Scientist: A tyrosine, able both to pack and to hydrogen-bond, stands out in this largely hydrophobic site on a thioesterase domain-containing protein from Blastocladiales.

The target sequence is: MATTATSALPTALRNLTAAAQRLDFLTLYRQCHRVPFLGPTLFSAFIRYAAPYSASACPRVTQFDLGRCRIELEDRWRLRNPFGSVHALALLNIGELASGMALLSHTQQLGRRAIVTKLSASYHKKARGMVFAECLIPPETVAWLESGEQGAVMVKTELTNLQGELLAVCEAEWTVK

The starting 65-residue minibinder is: NPPDEDFPVLLAFSVPFTADLVERKKRRRERGDDDDEELDWLLAVARGVAANGFPPVQEILDELN

The predicted pose of the binder on its target:
Amino acid sequence: MATTATSALPTALRNLTAAAQRLDFLTLYRQCHRVPFLGPTLFSAFIRYAAPYSASACPRVTQFDLGRCRIELEDRWRLRNPFGSVHALALLNIGELASGMALLSHTQQLGRRAIVTKLSASYHKKARGMVFAECLIPPETVAWLESGEQGAVMVKTELTNLQGELLAVCEAEWTVK
Amino acid sequence: NPPDEDFPVLLAFSVPFTADLVERKKRRRERGDDDDEELDWLLAVARGVAANGFPPVQEILDELN
């Protein structure tokens, strides 16, 4: 029945248990991208599984580092509003996703929990063609996170087109415990 | 093939990911409703993980045999 005579856990099971205690999305992203051929698909599948609504616009995370996330969004017919521009809610969706990925890269490594409590956006130019969302957590926000203080922090994501023109600014309030 | 000790977070995420997908597939088979393209795509991803040297993922997938 049992394949071992002892209560010792197999090495693979012990590694899995330890890894579950340290689960974070940045480390997941980096490990996925070390797997030949499957890396980007693996991370995309995990995001689609874990956050299916957020993945519904088919965003591509193209840069993800500590406190930084860059997302690309292709201008697909399905994402357009009746006036031919990428829908404002699709823009807000990837802005929230970029802010979440960037912030959670810090909070998960600190063992802290965070939840978005407010979303807003300002729209400056019609979005046609590729959209790029970029979030960088500023150093003062990182210092606040590392201090252990609980509360809300505002995280800004800028959305640009291929020419670098500003399309929108997403501001997400994240409550950190 | 990457060993378990080099990919602990990937493995820790892949096991519950695969287990949930296998359970969903079993339930659909039991209902006679085995036509779910997204589920099958995600299962194909899980099979790719197993093929890259993650035995606990393969063990879970074997429940569908």

Colleague: That is target Tyr49. All the interfaces here come from models, and every effect on binding is computed from them rather than measured.

Scientist: Gly48, in the binder's second helix, just grazes target Leu38. Is G48N expected to raise or lower affinity?

Colleague: It is expected to lower it sharply, and no reliable bound arrangement emerges. Glycine may let this helix lie close against the target, leaving little room for asparagine.

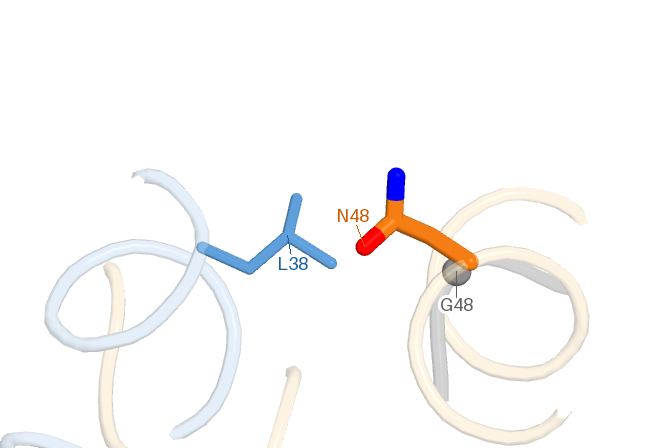
G48N is overlaid on the earlier pose near target Leu38, with the old residue gray, the new one orange and target residues blue. Dashes in these pictures mark polar contacts in a single prediction; some don't hold up in repeat predictions, and the text doesn't count them.

Scientist: In the starting binder, Ala12 and Val15 of the first helix rest on target Ala20 and Leu16 respectively, while loop residue Glu5 has no lasting contact. Is E5K+A12K+V15I predicted to bind worse?

Colleague: Yes, far worse, with no dependable pose. A long, charged lysine may fit poorly where alanine meets a nonpolar surface, though any of the edits could contribute.

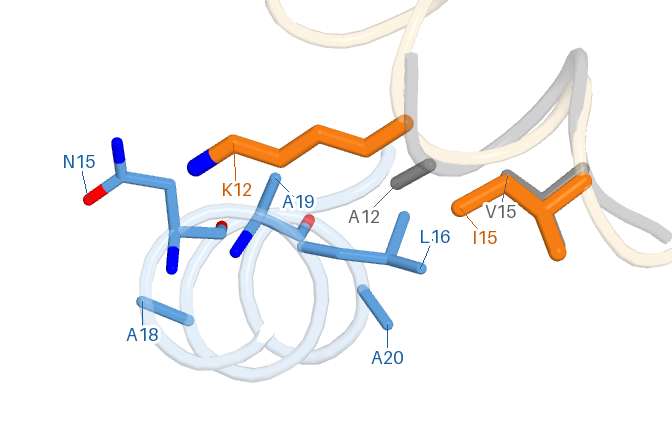
A12K and V15I are overlaid on the earlier pose near target Leu16 and Ala20.

Scientist: Binder Phe7, in the loop, lies against target Gln31 and Arg34. In the binder's first helix, Leu11 has no steady partner and Leu21 meets target Tyr49. What is the predicted effect of F7P+L11A+L21A?

Colleague: Decline, and a large one. The binder cannot be placed with confidence, perhaps because the smaller side chains give up packing at separate parts of the site.

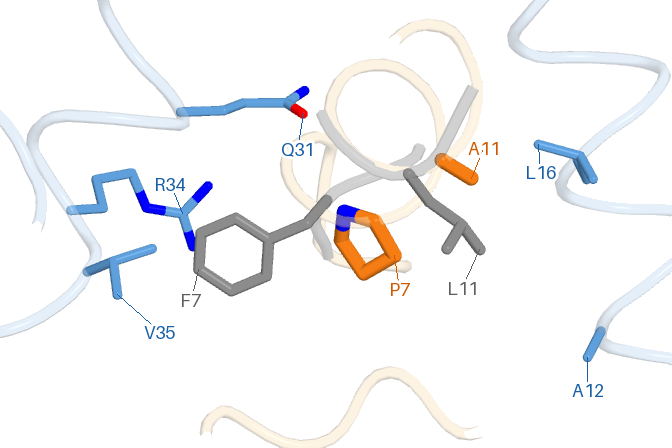
F7P and L11A are overlaid on the earlier pose with target Leu16, Gln31 and Arg34.

Scientist: Binder Val9 nestles against target Leu23, Thr27 and Leu28, with a backbone hydrogen bond to Gln31. Along the same helix, binder Asp20 touches and hydrogen-bonds to target Tyr49. Does V9F+L11R+D20N make a better binder in the model?

Colleague: No, a much worse one, without a convincing pose. Phenylalanine may crowd the valine's niche, and asparagine may accept the tyrosine's hydrogen bond less well, but these effects cannot be separated.

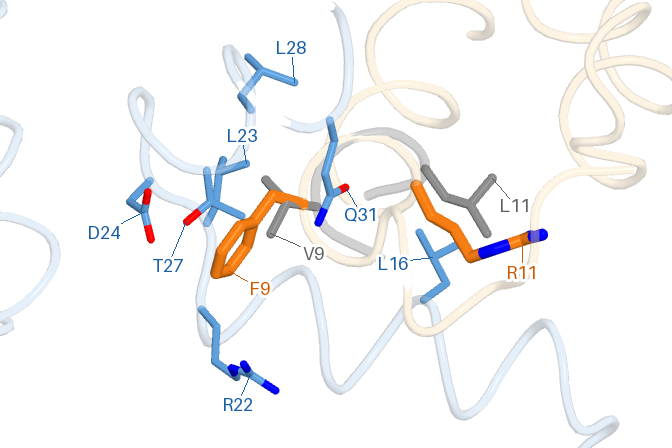
V9F and L11R are overlaid on the earlier pose with target Leu23, Thr27, Leu28 and Gln31.

Scientist: Ser14, in the binder's first helix, brushes target Phe46. Is S14A expected to enhance or reduce affinity?

Colleague: It is expected to enhance it, making this the best design so far. Ala14 still only brushes that ring, while binder Leu10 trades target Phe46 for Cys32. Alanine favors helices and removes a hydroxyl beside a hydrophobic surface, either of which could help.

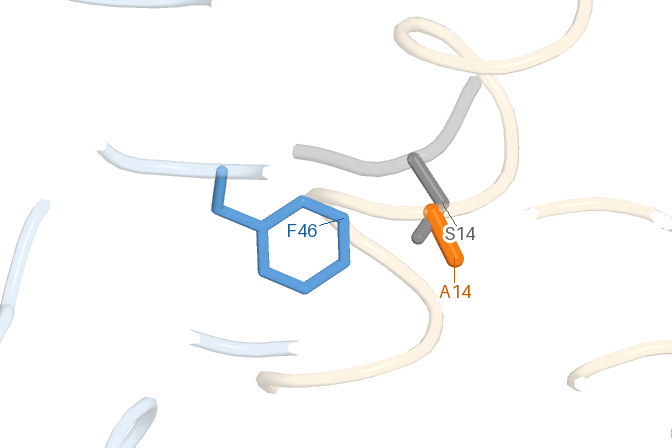
S14A is shown beside target Phe46.

Scientist: With S14A kept, consider P2N+V49L+N52F. Binder Pro2 is in the loop without a steady contact, while second-helix Val49 and Asn52 touch target Leu42 and Val35 respectively. Is predicted binding worse?

Colleague: No, it is better, and all three edits carry forward. Binder Asn2 remains free, Leu49 keeps target Leu42, and binder Phe52 covers target Val35 and Pro36. Elsewhere, binder Leu10 gains target Leu28 and Phe46, while binder Phe13 loses target Phe25. Broader nonpolar coverage is a plausible reason, though no single edit can take the credit.

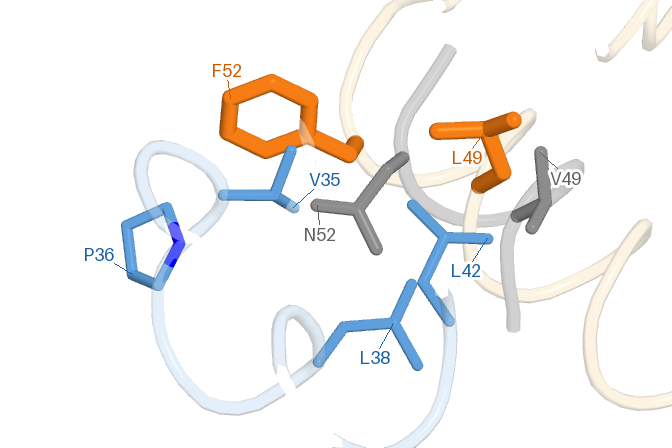
N52F and V49L are shown with target Val35, Pro36, Leu38 and Leu42.

Scientist: In that design, first-helix Phe13 sits among target Leu23, Leu28, Phe46 and Tyr49. Binder Asp20 still bonds to that tyrosine, and Glu38, in the binder's second helix, forms a salt bridge with target Arg48. What verdict describes the prediction for F13R+D20Y+E38R?

Colleague: Decline, a steep one, with no trustworthy pose. Likely causes include a charge in a hydrophobic cluster, the loss of aspartate's hydrogen bond, and arginine facing arginine.

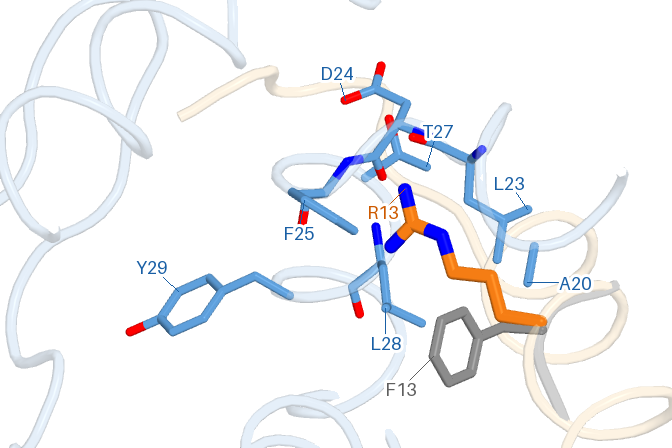
F13R is overlaid on the earlier pose near target Leu23, Phe25 and Leu28.

Scientist: P8K+D20Q+E23L also replaces that aspartate, along with the binder's first-helix Pro8 and Glu23, which skim target Gln31 and Leu9 respectively. Is the modelled binder any better?

Colleague: No, it is far worse, and its placement is uncertain. The longer, neutral glutamine might disturb the bond to target Tyr49, but the accompanying edits may matter as much.

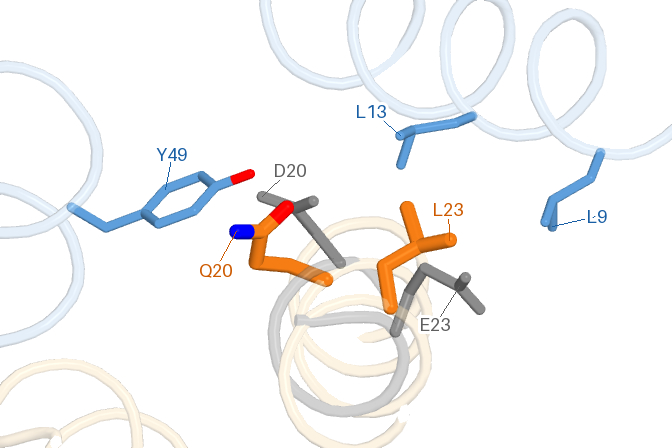
D20Q and E23L are overlaid on the earlier pose with target Leu9, Leu13 and Tyr49.

Scientist: Ile60, in the binder's third helix, has no consistent target contact. Should we expect I60L to strengthen or weaken binding?

Colleague: Neither, as predicted binding is about the same, and the edit is not kept. Leu60 only grazes target Ala5 and Thr6, probably too lightly to matter.

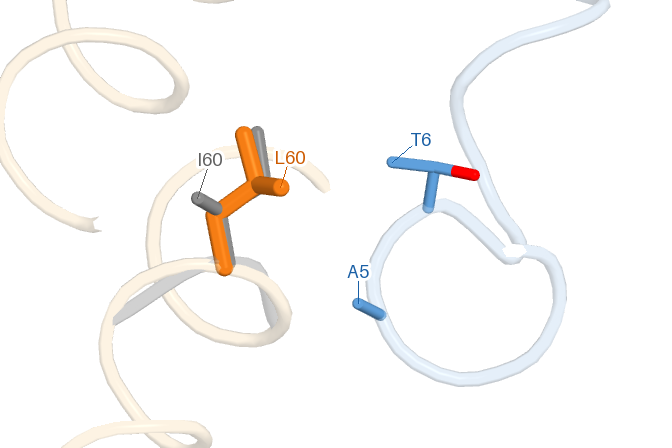
I60L is shown near target Ala5 and Thr6, with the old binder overlaid on the new pose.

Scientist: F13T changes only the binder ring lying among target Leu23, Leu28, Phe46 and Tyr49. Is it predicted to bind worse than the best design so far?

Colleague: Yes, much worse. Threonine retains target Leu28 and Phe46 but loses Leu23 and Tyr49. It seems too small to fill the space, and its hydroxyl may suit these neighbors poorly.

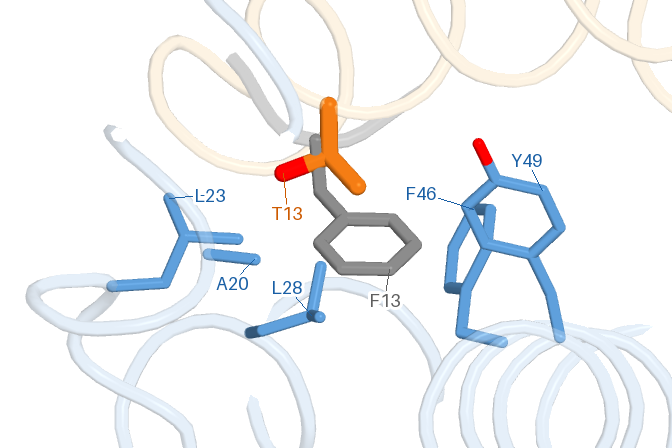
F13T is shown among target Leu23, Leu28, Phe46 and Tyr49.

Scientist: F13L puts leucine into the same cluster. What is the computed consequence?

Colleague: Decline, again large. Leucine reaches target Leu23, Leu28 and Phe46 but misses Tyr49, and binder Leu10 loses its packing against target Gln31. Hydrophobicity alone appears insufficient here, and the ring's size and shape probably matter.

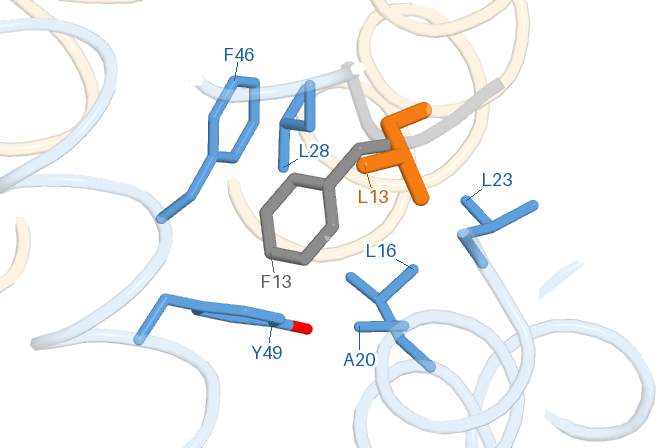
F13L is shown among target Leu23, Leu28, Phe46 and Tyr49.

Scientist: Back at binder Gly48, with its faint contact to target Leu38, does G48W give a better predicted binder?

Colleague: No, a far worse one. Tryptophan lies against target Leu38 and Thr41, and binder Phe13 gains target Leu16, so the contacts do not explain the loss. As with asparagine, a side chain here may hinder the helix's close approach.

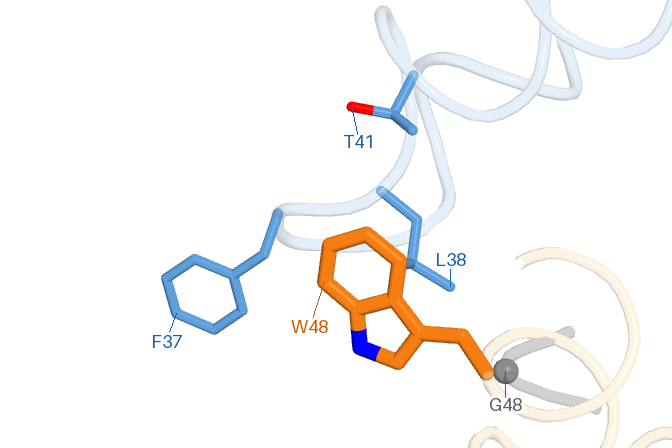
G48W is shown with target Phe37, Leu38 and Thr41.

Scientist: Binder Asp6, in the loop, makes a backbone hydrogen bond to target Arg34, binder Phe13 occupies its cluster, and binder Leu49 meets target Leu42. Is D6S+F13L+L49I expected to raise or lower affinity?

Colleague: It is expected to lower it greatly, and no clear pose emerges. F13L is damaging alone and could account for this, so the other edits remain hard to judge.

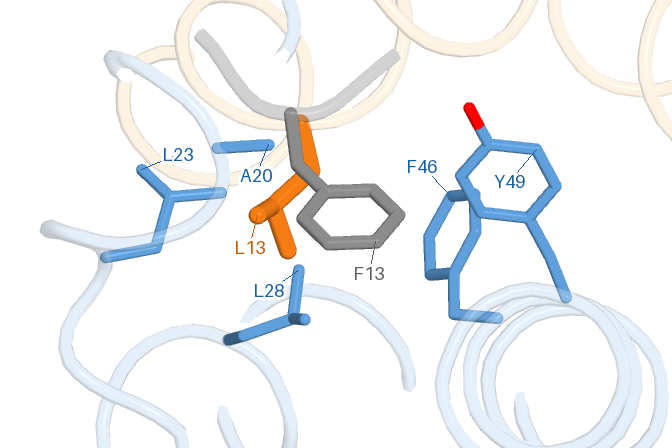
F13L is overlaid on the earlier pose among target Leu23, Leu28, Phe46 and Tyr49.

Scientist: Phe17, in the binder's first helix, rests against target Phe46 and Tyr49. Does F17M bind worse in the prediction?

Colleague: No, better, and it joins the best design so far. Methionine keeps both partners, while binder Phe13, Ala14 and Leu42 gain packing against target Phe25, Phe46 and Tyr49 respectively. A flexible chain may let its neighbors settle closer than a rigid ring does.

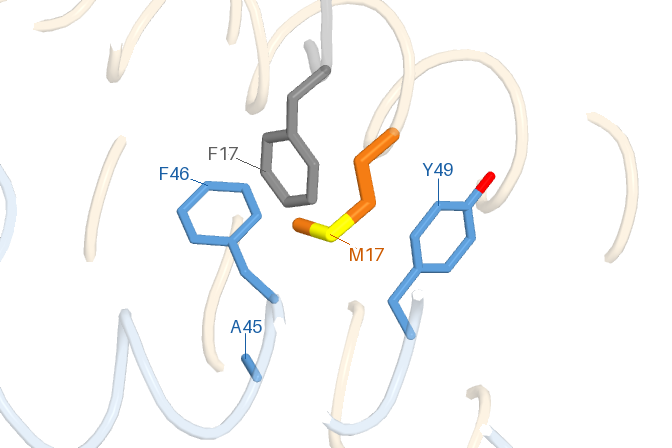
F17M is shown with target Ala45, Phe46 and Tyr49.

Scientist: The binder's first-helix Leu11 and Glu30 and third-helix Pro55 all lack steady target contacts. Which word sums up the prediction for adding L11F+E30R+P55K?

Colleague: Decline, so these edits are dropped. The new residues find no lasting partners either, and binder Leu10 loses target Leu42. The effect may be indirect, through the binder's shape or charge.

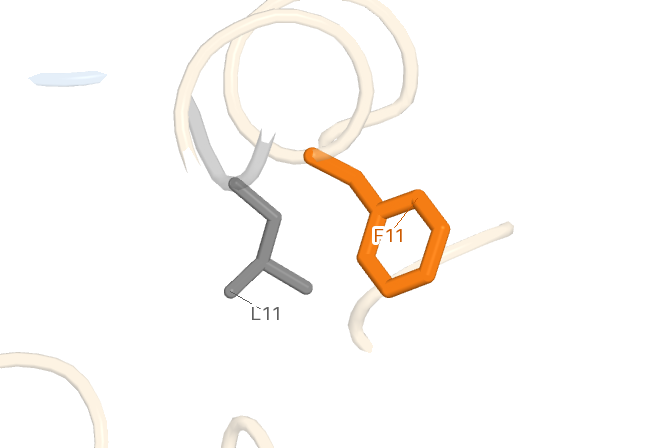
L11F is shown with no target residue near enough to draw.

Scientist: Which design is best overall?

Colleague: The one carrying P2N+S14A+F17M+V49L+N52F. It is predicted to bind far better than the start, with a confidently modelled interface.

Its sequence is: NNPDEDFPVLLAFAVPMTADLVERKKRRRERGDDDDEELDWLLAVARGLAAFGFPPVQEILDELN

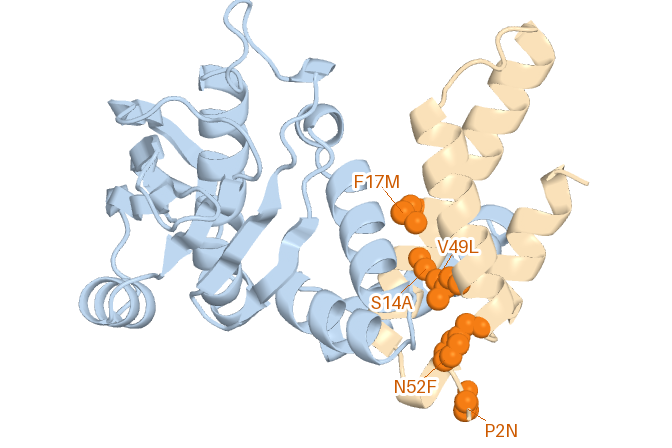
The final complex shows the target in pale blue, the binder in pale orange and the side chains that differ from the start as orange spheres.

Scientist: So what does this target want from a binder?

Colleague: The predictions favor a closely fitted hydrophobic face built from two helices. On the binder's first helix, aliphatic Val9 and Leu10 cover target Leu28, and aromatic Phe13 meets target Phe25, Leu28 and Phe46. Beside that last ring, small Ala14 and flexible Met17 are the preferred binder residues. On the binder's second helix, nonpolar Trp41, Leu42, Val45 and Leu49 cover the patch around target Leu42 and Ala45. The binder rings Phe7 and Phe52 both reach target Val35.

Polar contacts complete the modelled interface. Binder Asp20 hydrogen-bonds to target Tyr49, binder Glu38 pairs with target Arg48, and backbone hydrogen bonds engage target Gln31 and Arg34. Keeping both acids looks prudent, although they are only ever replaced alongside other edits. Most clearly, the predictions favor keeping the ring at binder position 13 and glycine at 48, avoiding smaller side chains at the first and added bulk at the second.